# Designing a Minibinder Against the Toxin RelE

An arginine projects from a strand of RelE, a bacterial addiction module toxin, with other basic side chains and a nonpolar patch of leucine, isoleucine and proline nearby. This mixed surface is the site addressed by a helical minibinder of 71 residues.

Target sequence: MYRIVLSKEASKYYRKADKATQKRLDNALDRLSSNPFDTQHYDIKRLHEPLKGLWRFRVGKLRVIYRVEKKVMQVQIVTICSRGEAY

Starting binder sequence: QELREKARRYLEENREELADEVLNLLIRVLESDDEEEIDYLEDVAYVWAAANDSDIQKELIQEFFDILDGQ

Co-folded model of the target and the binder:
Amino acid sequence: MYRIVLSKEASKYYRKADKATQKRLDNALDRLSSNPFDTQHYDIKRLHEPLKGLWRFRVGKLRVIYRVEKKVMQVQIVTICSRGEAY
Amino acid sequence: QELREKARRYLEENREELADEVLNLLIRVLESDDEEEIDYLEDVAYVWAAANDSDIQKELIQEFFDILDGQ
Repeated sequence: MYRIVLSKEASKYYRKADKATQKRLDNALDRLSSNPFDTQHYDIKRLHEPLKGLWRFRVGKLRVIYRVEKKVMQVQIVTICSRGEAY
Repeated sequence: QELREKARRYLEENREELADEVLNLLIRVLESDDEEEIDYLEDVAYVWAAANDSDIQKELIQEFFDILDGQ
């Protein structure tokens, strides 16, 4: 299982989100903790230049951009965004 | 399209507030007909804002895409 580590920006987004959004984020992050590479079952993409080394998971209106550090078993969340949501 | 013209006007109105790098990315979005390219450019824009610790740029990017989506 990968440990989820939130950036300062991602932590701020999470704290400001309403409870429904926090639940959706908890589920999304649990998915990444289990398998951050599951491009077959989820809208997960490996990103290209200039974002080489990053990944993107889309779920509903959420967009989660992250890096995976396999040597320490970490998923490092870079930023969390959403479209068309109350902020 | 009308939403694209609204989004273009948004960029003009906020030109002074937008970082050049973000503005250039959002202009490329307006020039593109490729949904995968637009999705990619959105990712690049958000990563840029995060890398520069800029809540202002992140909010400007989010509003641009909300306009483009008809929100």

All structures and binding effects here are computed predictions, and experiments might show otherwise. Each round mutates the incumbent, the best binder so far, and is judged against it.

## Round 1: p.Asp39Asn, p.Tyr40Val, p.Glu42Gln

The combination of p.Asp39Asn, p.Tyr40Val and p.Glu42Gln appears highly detrimental to predicted binding. In the binder's third helix, Asp39 forms salt bridges with target Arg56, Arg58 and Arg63, as Glu42 does with target Arg63 and Arg83. Binder Tyr40 rests against target Pro50 and hydrogen-bonds to the backbone of target Glu49.

The variant cannot be placed reliably on RelE. Losing negative charge opposite the arginines is a plausible cause, although the mutations cannot be separated. The starting design stays.

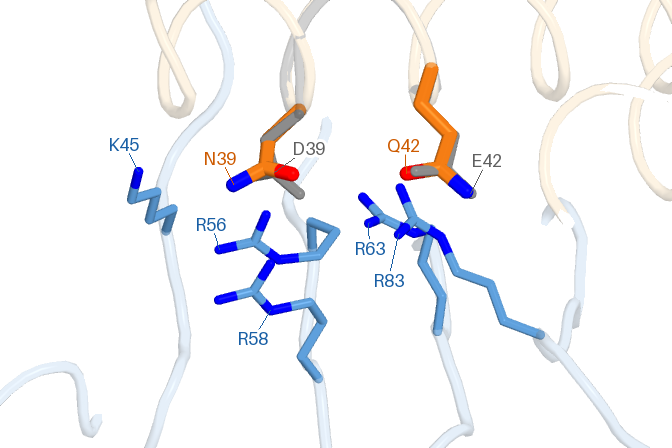
Mutations p.Asp39Asn and p.Glu42Gln overlaid on the earlier pose, with old side chains gray, new ones orange, and target Lys45, Arg56, Arg58, Arg63 and Arg83 blue. Each close-up shows one of several predicted models, with close polar atoms joined by dashes; only those that persist from model to model count as bonds in the text.

## Round 2: p.Asp69Asn

Following p.Asp69Asn, the modelled complex is about equally stable. Asp69, in the binder's fourth helix, lies against target Arg83 and forms a salt bridge with it, whereas the neutral asparagine only grazes it. This charge pair therefore seems dispensable, perhaps because binder Glu42 also pairs with that arginine. The mutation is not kept.

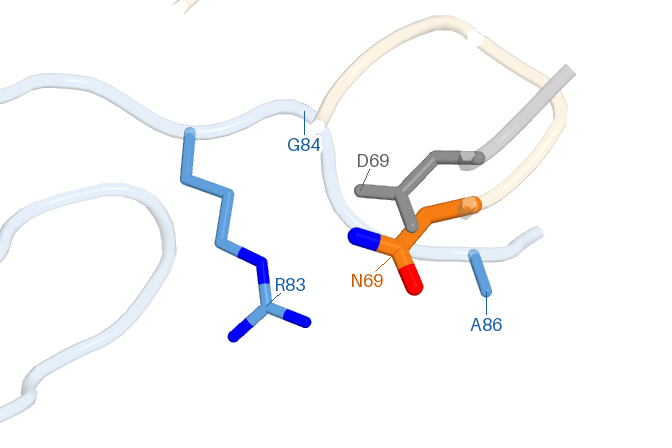
Mutation p.Asp69Asn beside target Arg83, Gly84 and Ala86.

## Round 3: p.Gln1Asn, p.Ser32Thr, p.Leu41Ile

The takeaway for p.Gln1Asn, p.Ser32Thr and p.Leu41Ile is that predicted binding improves. Binder positions 1 and 32 lie in loops, and position 41 in the third helix. None touches RelE consistently before or after, so the contacts do not explain the gain. All three mutations enter the incumbent.

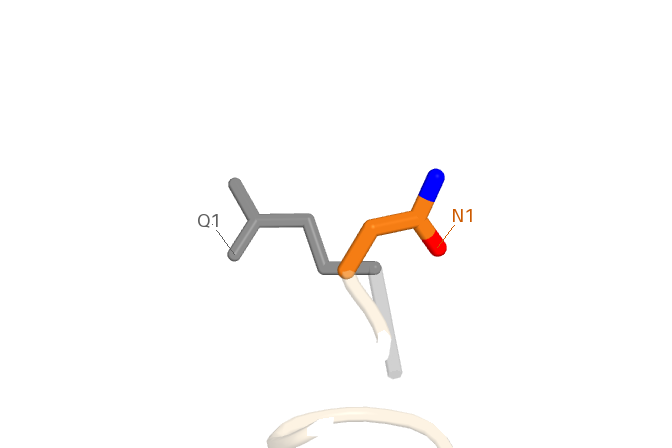
Mutation p.Gln1Asn, with no target residue near enough to draw.

## Round 4: p.Asp39Lys, p.Tyr40Lys, p.Gln62Asn

Together, p.Asp39Lys, p.Tyr40Lys and p.Gln62Asn appear severely detrimental to computed binding. In the incumbent, Asp39 pairs with target Lys45 as well as the arginines, Tyr40 lies along target His48, Glu49 and Pro50, and Gln62 hydrogen-bonds to the backbone of target Ser82.

No dependable arrangement emerges for the variant, which is discarded. The basic surface probably repels the new lysines, and the shorter asparagine may not reach the target backbone.

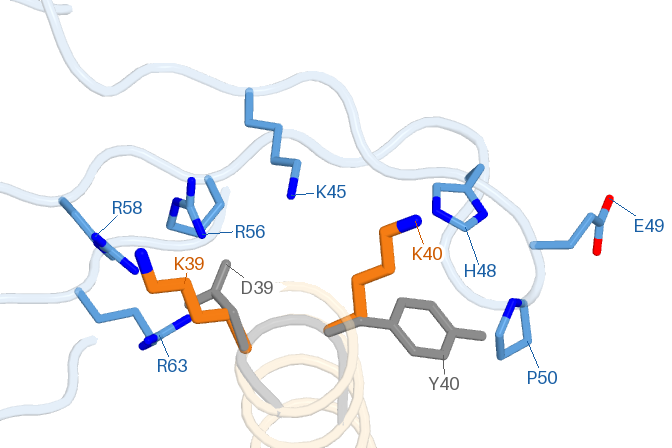
Mutations p.Asp39Lys and p.Tyr40Lys overlaid on the earlier pose, near target Lys45, Glu49, Pro50, Arg56, Arg58 and Arg63.

## Round 5: p.Asp33Glu, p.Tyr40Asp, p.Ala50Gln

Following p.Asp33Glu, p.Tyr40Asp and p.Ala50Gln, the complex is predicted to be far less stable. The binder's loop residue Asp33 has no lasting target contact, and its Ala50 just brushes target Val78 and Thr79. Removing the ring at binder position 40 may cost packing, while glutamine may crowd the target strand, but the variant's placement is too uncertain to tell. The incumbent stands.

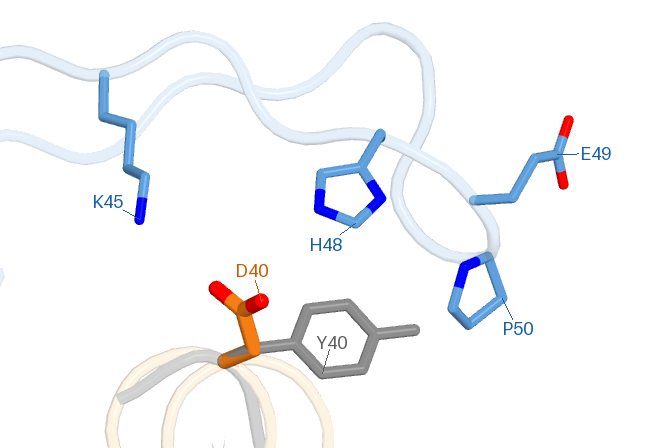
Mutation p.Tyr40Asp overlaid on the earlier pose, near target Lys45, His48, Glu49 and Pro50.

## Round 6: p.Tyr40Phe

For p.Tyr40Phe, the takeaway is that predicted binding improves greatly. Removing the hydroxyl gives up the hydrogen bond to target Glu49, but the ring keeps its contact with target His48 and Pro50 and now also meets Leu47 and Leu51 of RelE.

A wholly nonpolar ring presumably settles among these leucines more easily, since burying a hydroxyl means stripping away its water. A hydrogen bond can thus be worth less than the packing that replaces it. Phe40 is carried forward.

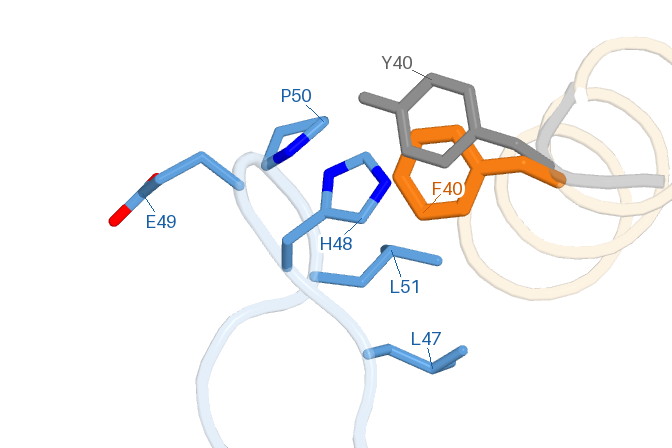
Mutation p.Tyr40Phe beside target Leu47, His48, Glu49, Pro50 and Leu51.

## Round 7: p.Asp55Tyr, p.Asp69Lys, p.Gln71Met

The set p.Asp55Tyr, p.Asp69Lys and p.Gln71Met appears strongly detrimental to modelled binding. Binder Asp55 and Asp69 pair with target Lys12 and Arg83, respectively, and the binder's terminal Gln71 touches target Gly84.

The variant has no trustworthy position and is dropped. Neutralizing Asp69 is tolerated in round 2, but reversing its charge may add repulsion, and losing the Asp55 salt bridge could also matter.

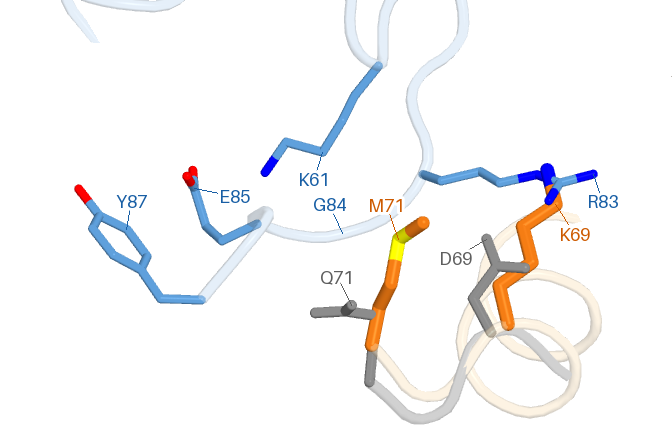
Mutations p.Asp69Lys and p.Gln71Met overlaid on the earlier pose, near target Lys61, Arg83, Gly84, Glu85 and Tyr87.

## Round 8: p.Asp39Gln, p.Ala50Arg, p.Gln71Asn

Following p.Asp39Gln, p.Ala50Arg and p.Gln71Asn, the computed complex is much less stable. Its geometry is unresolved, so any explanation rests on the old contacts. Glutamine cannot reproduce the salt bridges of binder Asp39, and arginine brings bulk and positive charge to a position beside target Val78 and Thr79. The terminal contact with target Gly84 may change too. None of the mutations is kept.

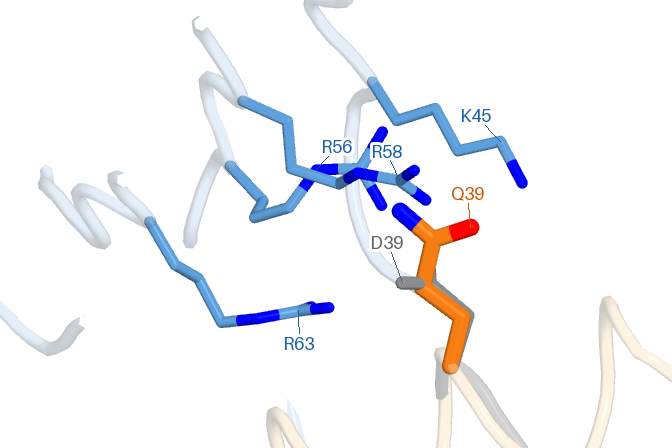
Mutation p.Asp39Gln overlaid on the earlier pose, near target Lys45, Arg56, Arg58 and Arg63.

## Round 9: p.Arg28Lys

The takeaway for p.Arg28Lys is that predicted binding holds steady. Neither side chain engages RelE from this position in the binder's second helix, and the charge is preserved, which probably explains the indifference. The incumbent retains Arg28.

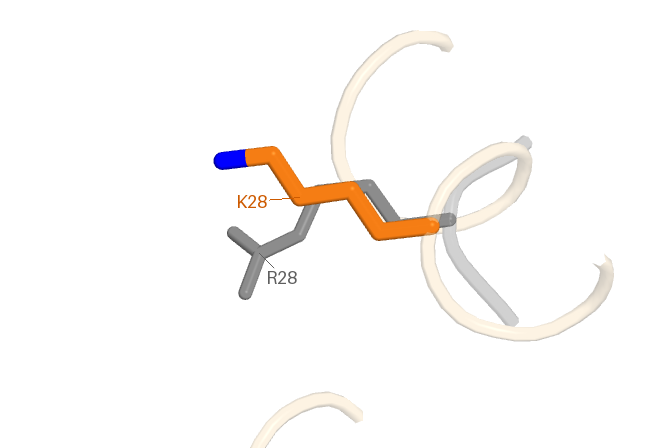
Mutation p.Arg28Lys, with no target residue within drawing range.

## Round 10: p.Phe40Leu, p.Asp55Phe, p.Asp66Thr

Combining p.Phe40Leu, p.Asp55Phe and p.Asp66Thr appears very detrimental to predicted binding. Binder Leu40 loses the ring's packing and merely skims target Glu49. Binder Phe55 trades a salt bridge for packing against target Lys12 and Lys16. Binder Thr66 keeps the hydrogen bond to the backbone of target Gly84 and also leans against that residue.

Binder Lys58 gains a hydrogen bond to target Thr79, but the new contacts apparently cannot offset the losses. The incumbent is unchanged.

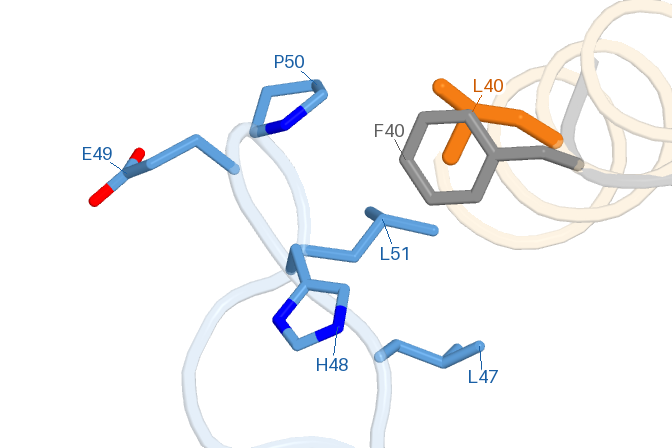
Mutation p.Phe40Leu beside target Leu47, His48, Glu49, Pro50 and Leu51.

## Round 11: p.Phe40Asp

Following p.Phe40Asp, the modelled complex is less stable. The aspartate abandons the nonpolar patch for a salt bridge with target Lys45, while target Arg56 switches partners from binder Asp39 to Asp43. This single mutation suggests that, even on a basic target, ring packing is worth more here than another charge pair. Phe40 stays.

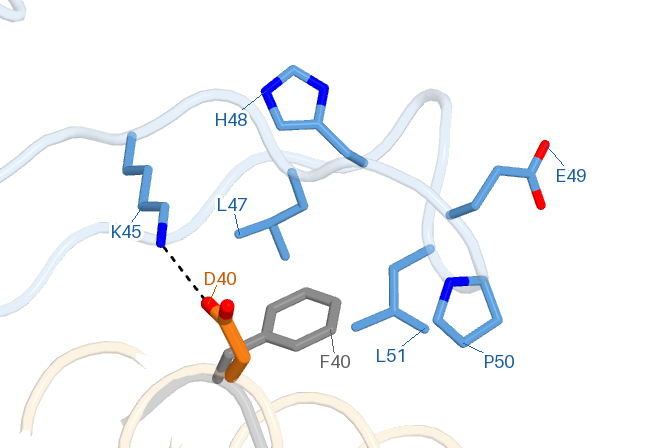
Mutation p.Phe40Asp beside target Lys45, Leu47, His48, Pro50 and Leu51.

## Round 12: p.Phe40Met, p.Phe65Tyr, p.Asp66Ser

For p.Phe40Met, p.Phe65Tyr and p.Asp66Ser, the takeaway is that expected binding deteriorates. Binder Met40 finds no steady partner, which suggests, as leucine does, that hydrophobicity cannot replace a flat ring. Binder Tyr65 still lies against target Arg83, but Ser66 loses the hydrogen bond to target Gly84.

Packing of binder Asp69 and Gln71 against RelE also disappears, so the cost may be shared between both regions. The variant is set aside.

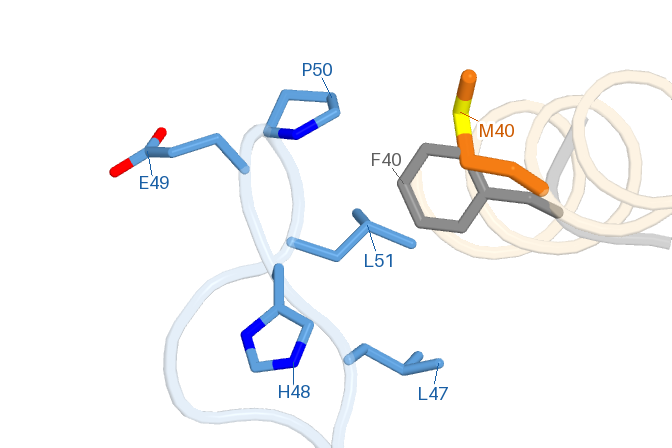
Mutation p.Phe40Met beside target Leu47, His48, Glu49, Pro50 and Leu51.

## Round 13: p.Asp39Asn, p.Ala50Leu, p.Phe65Ile

Jointly, p.Asp39Asn, p.Ala50Leu and p.Phe65Ile appear highly detrimental to computed binding. The variant cannot be positioned with confidence and is rejected. Asparagine keeps the shape of binder Asp39 without its charge, leucine adds bulk near target Thr79, and isoleucine removes the ring that covers target Arg83. Any of these could contribute.

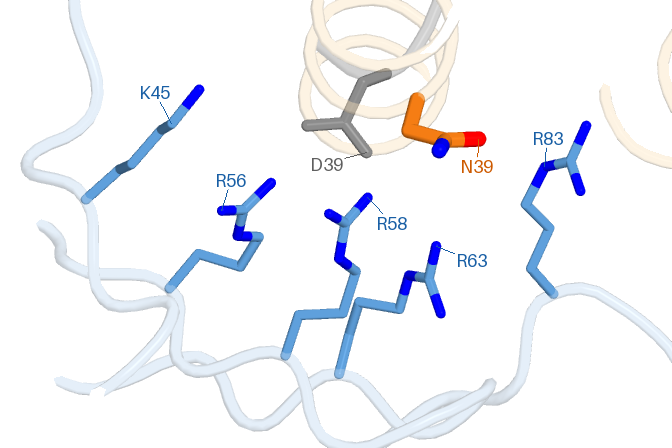
Mutation p.Asp39Asn with target Lys45, Arg56, Arg58, Arg63 and Arg83.

## Round 14: p.Asp39Pro, p.Tyr46His, p.Ala50Glu

Following p.Asp39Pro, p.Tyr46His and p.Ala50Glu, the predicted complex is far less stable. No reliable interface remains to inspect. Proline removes the acid facing the target arginines and may distort the binder's third helix. Histidine offers less surface than binder Tyr46, which rests on target Arg63 and Cys81, and glutamate again enlarges binder position 50. The incumbent remains.

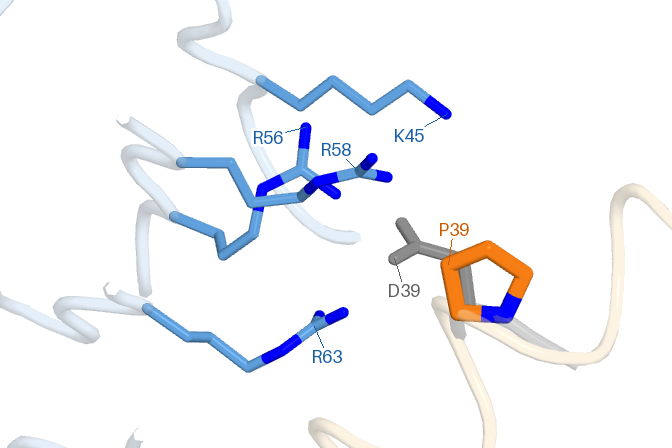
Mutation p.Asp39Pro overlaid on the earlier pose, near target Lys45, Arg56, Arg58 and Arg63.

## Round 15: p.Arg4Lys, p.Val29Ala, p.Ile67Val

The takeaway for p.Arg4Lys, p.Val29Ala and p.Ile67Val is that modelled binding improves. These positions, in the binder's first, second and fourth helices, make no persistent target contact in either design.

Elsewhere, binder Glu42 gains packing against target Arg83 as binder Asp69 loses it, and binder Asp55 approaches the like-charged target Glu9. These mixed shifts do not clearly explain the gain. All three mutations join the incumbent.

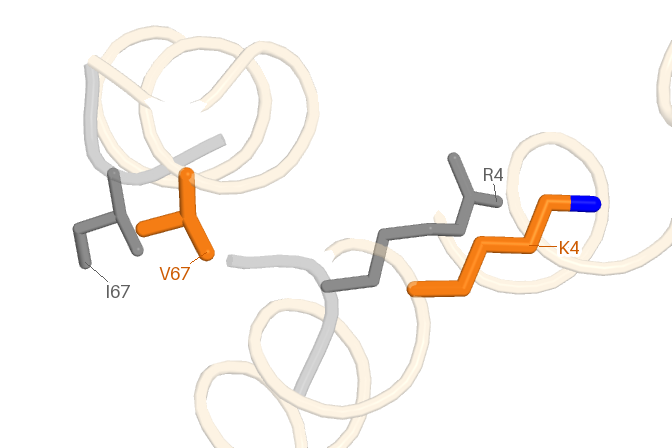
Mutations p.Arg4Lys and p.Ile67Val, with no target residue close enough to show.

## Round 16: p.Val44Ile, p.Tyr46Met, p.Val47Ala

The combination of p.Val44Ile, p.Tyr46Met and p.Val47Ala appears severely detrimental to predicted binding. Binder Val44 sits against target Pro50 and Leu51, and binder Val47 against target Leu51, Leu54 and Ile65. Isoleucine may crowd this patch, alanine may leave a cavity, and methionine lacks the ring that meets target Arg63. With the variant's placement uncertain, these remain inferences. The mutations are not adopted.

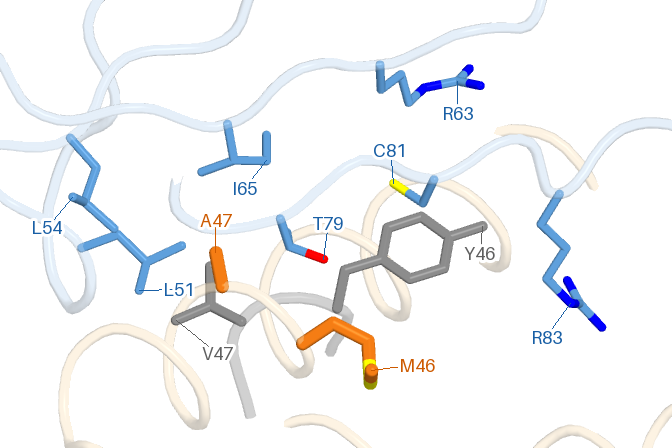
Mutations p.Val47Ala and p.Tyr46Met with target Leu51, Leu54, Arg63, Ile65 and Cys81.

## The resulting design

The best design is the incumbent from round 15, which carries p.Gln1Asn, p.Arg4Lys, p.Val29Ala, p.Ser32Thr, p.Tyr40Phe, p.Leu41Ile and p.Ile67Val. It is predicted to bind far better than the starting design, and its interface is modelled with confidence.

Final binder sequence: NELKEKARRYLEENREELADEVLNLLIRALETDDEEEIDFIEDVAYVWAAANDSDIQKELIQEFFDVLDGQ

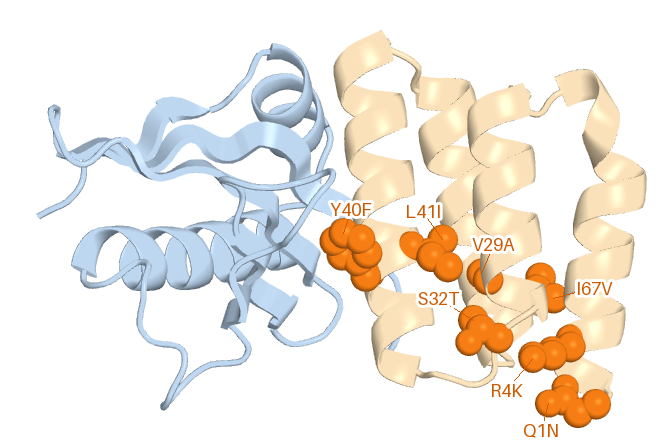
The whole final complex, with RelE pale blue, the binder pale orange, and side chains that differ from the start as orange spheres.

## What RelE wants from a binder

The predictions favor a third helix that combines acidic and nonpolar side chains. Binder Asp39, Glu42 and Asp43 converge on target Arg63 and its neighboring arginines, while binder Phe40, Val44 and Val47 cover the patch around target Leu51. Phenylalanine at position 40 is the best-supported choice, outperforming tyrosine and aspartate in single mutations. Every variant lacking Asp39 fares far worse, although each also carries other changes.

Around this center, the favored binder keeps aromatic rings at positions 46 and 65 against target arginines. Its Asp55 and Lys58 complement target Lys12 and Glu9, and its Gln62 hydrogen-bonds to the target backbone. The individual contributions of these residues are untested, whereas the charge of binder Asp69 seems optional.

The predictions argue against replacing Phe40 and, through combined mutations only, against removing the central acids, placing positive charge opposite the arginines, enlarging binder Ala50 or resizing the interface valines. Modest changes at positions that do not touch RelE can also improve predicted binding, even when no contact explains why.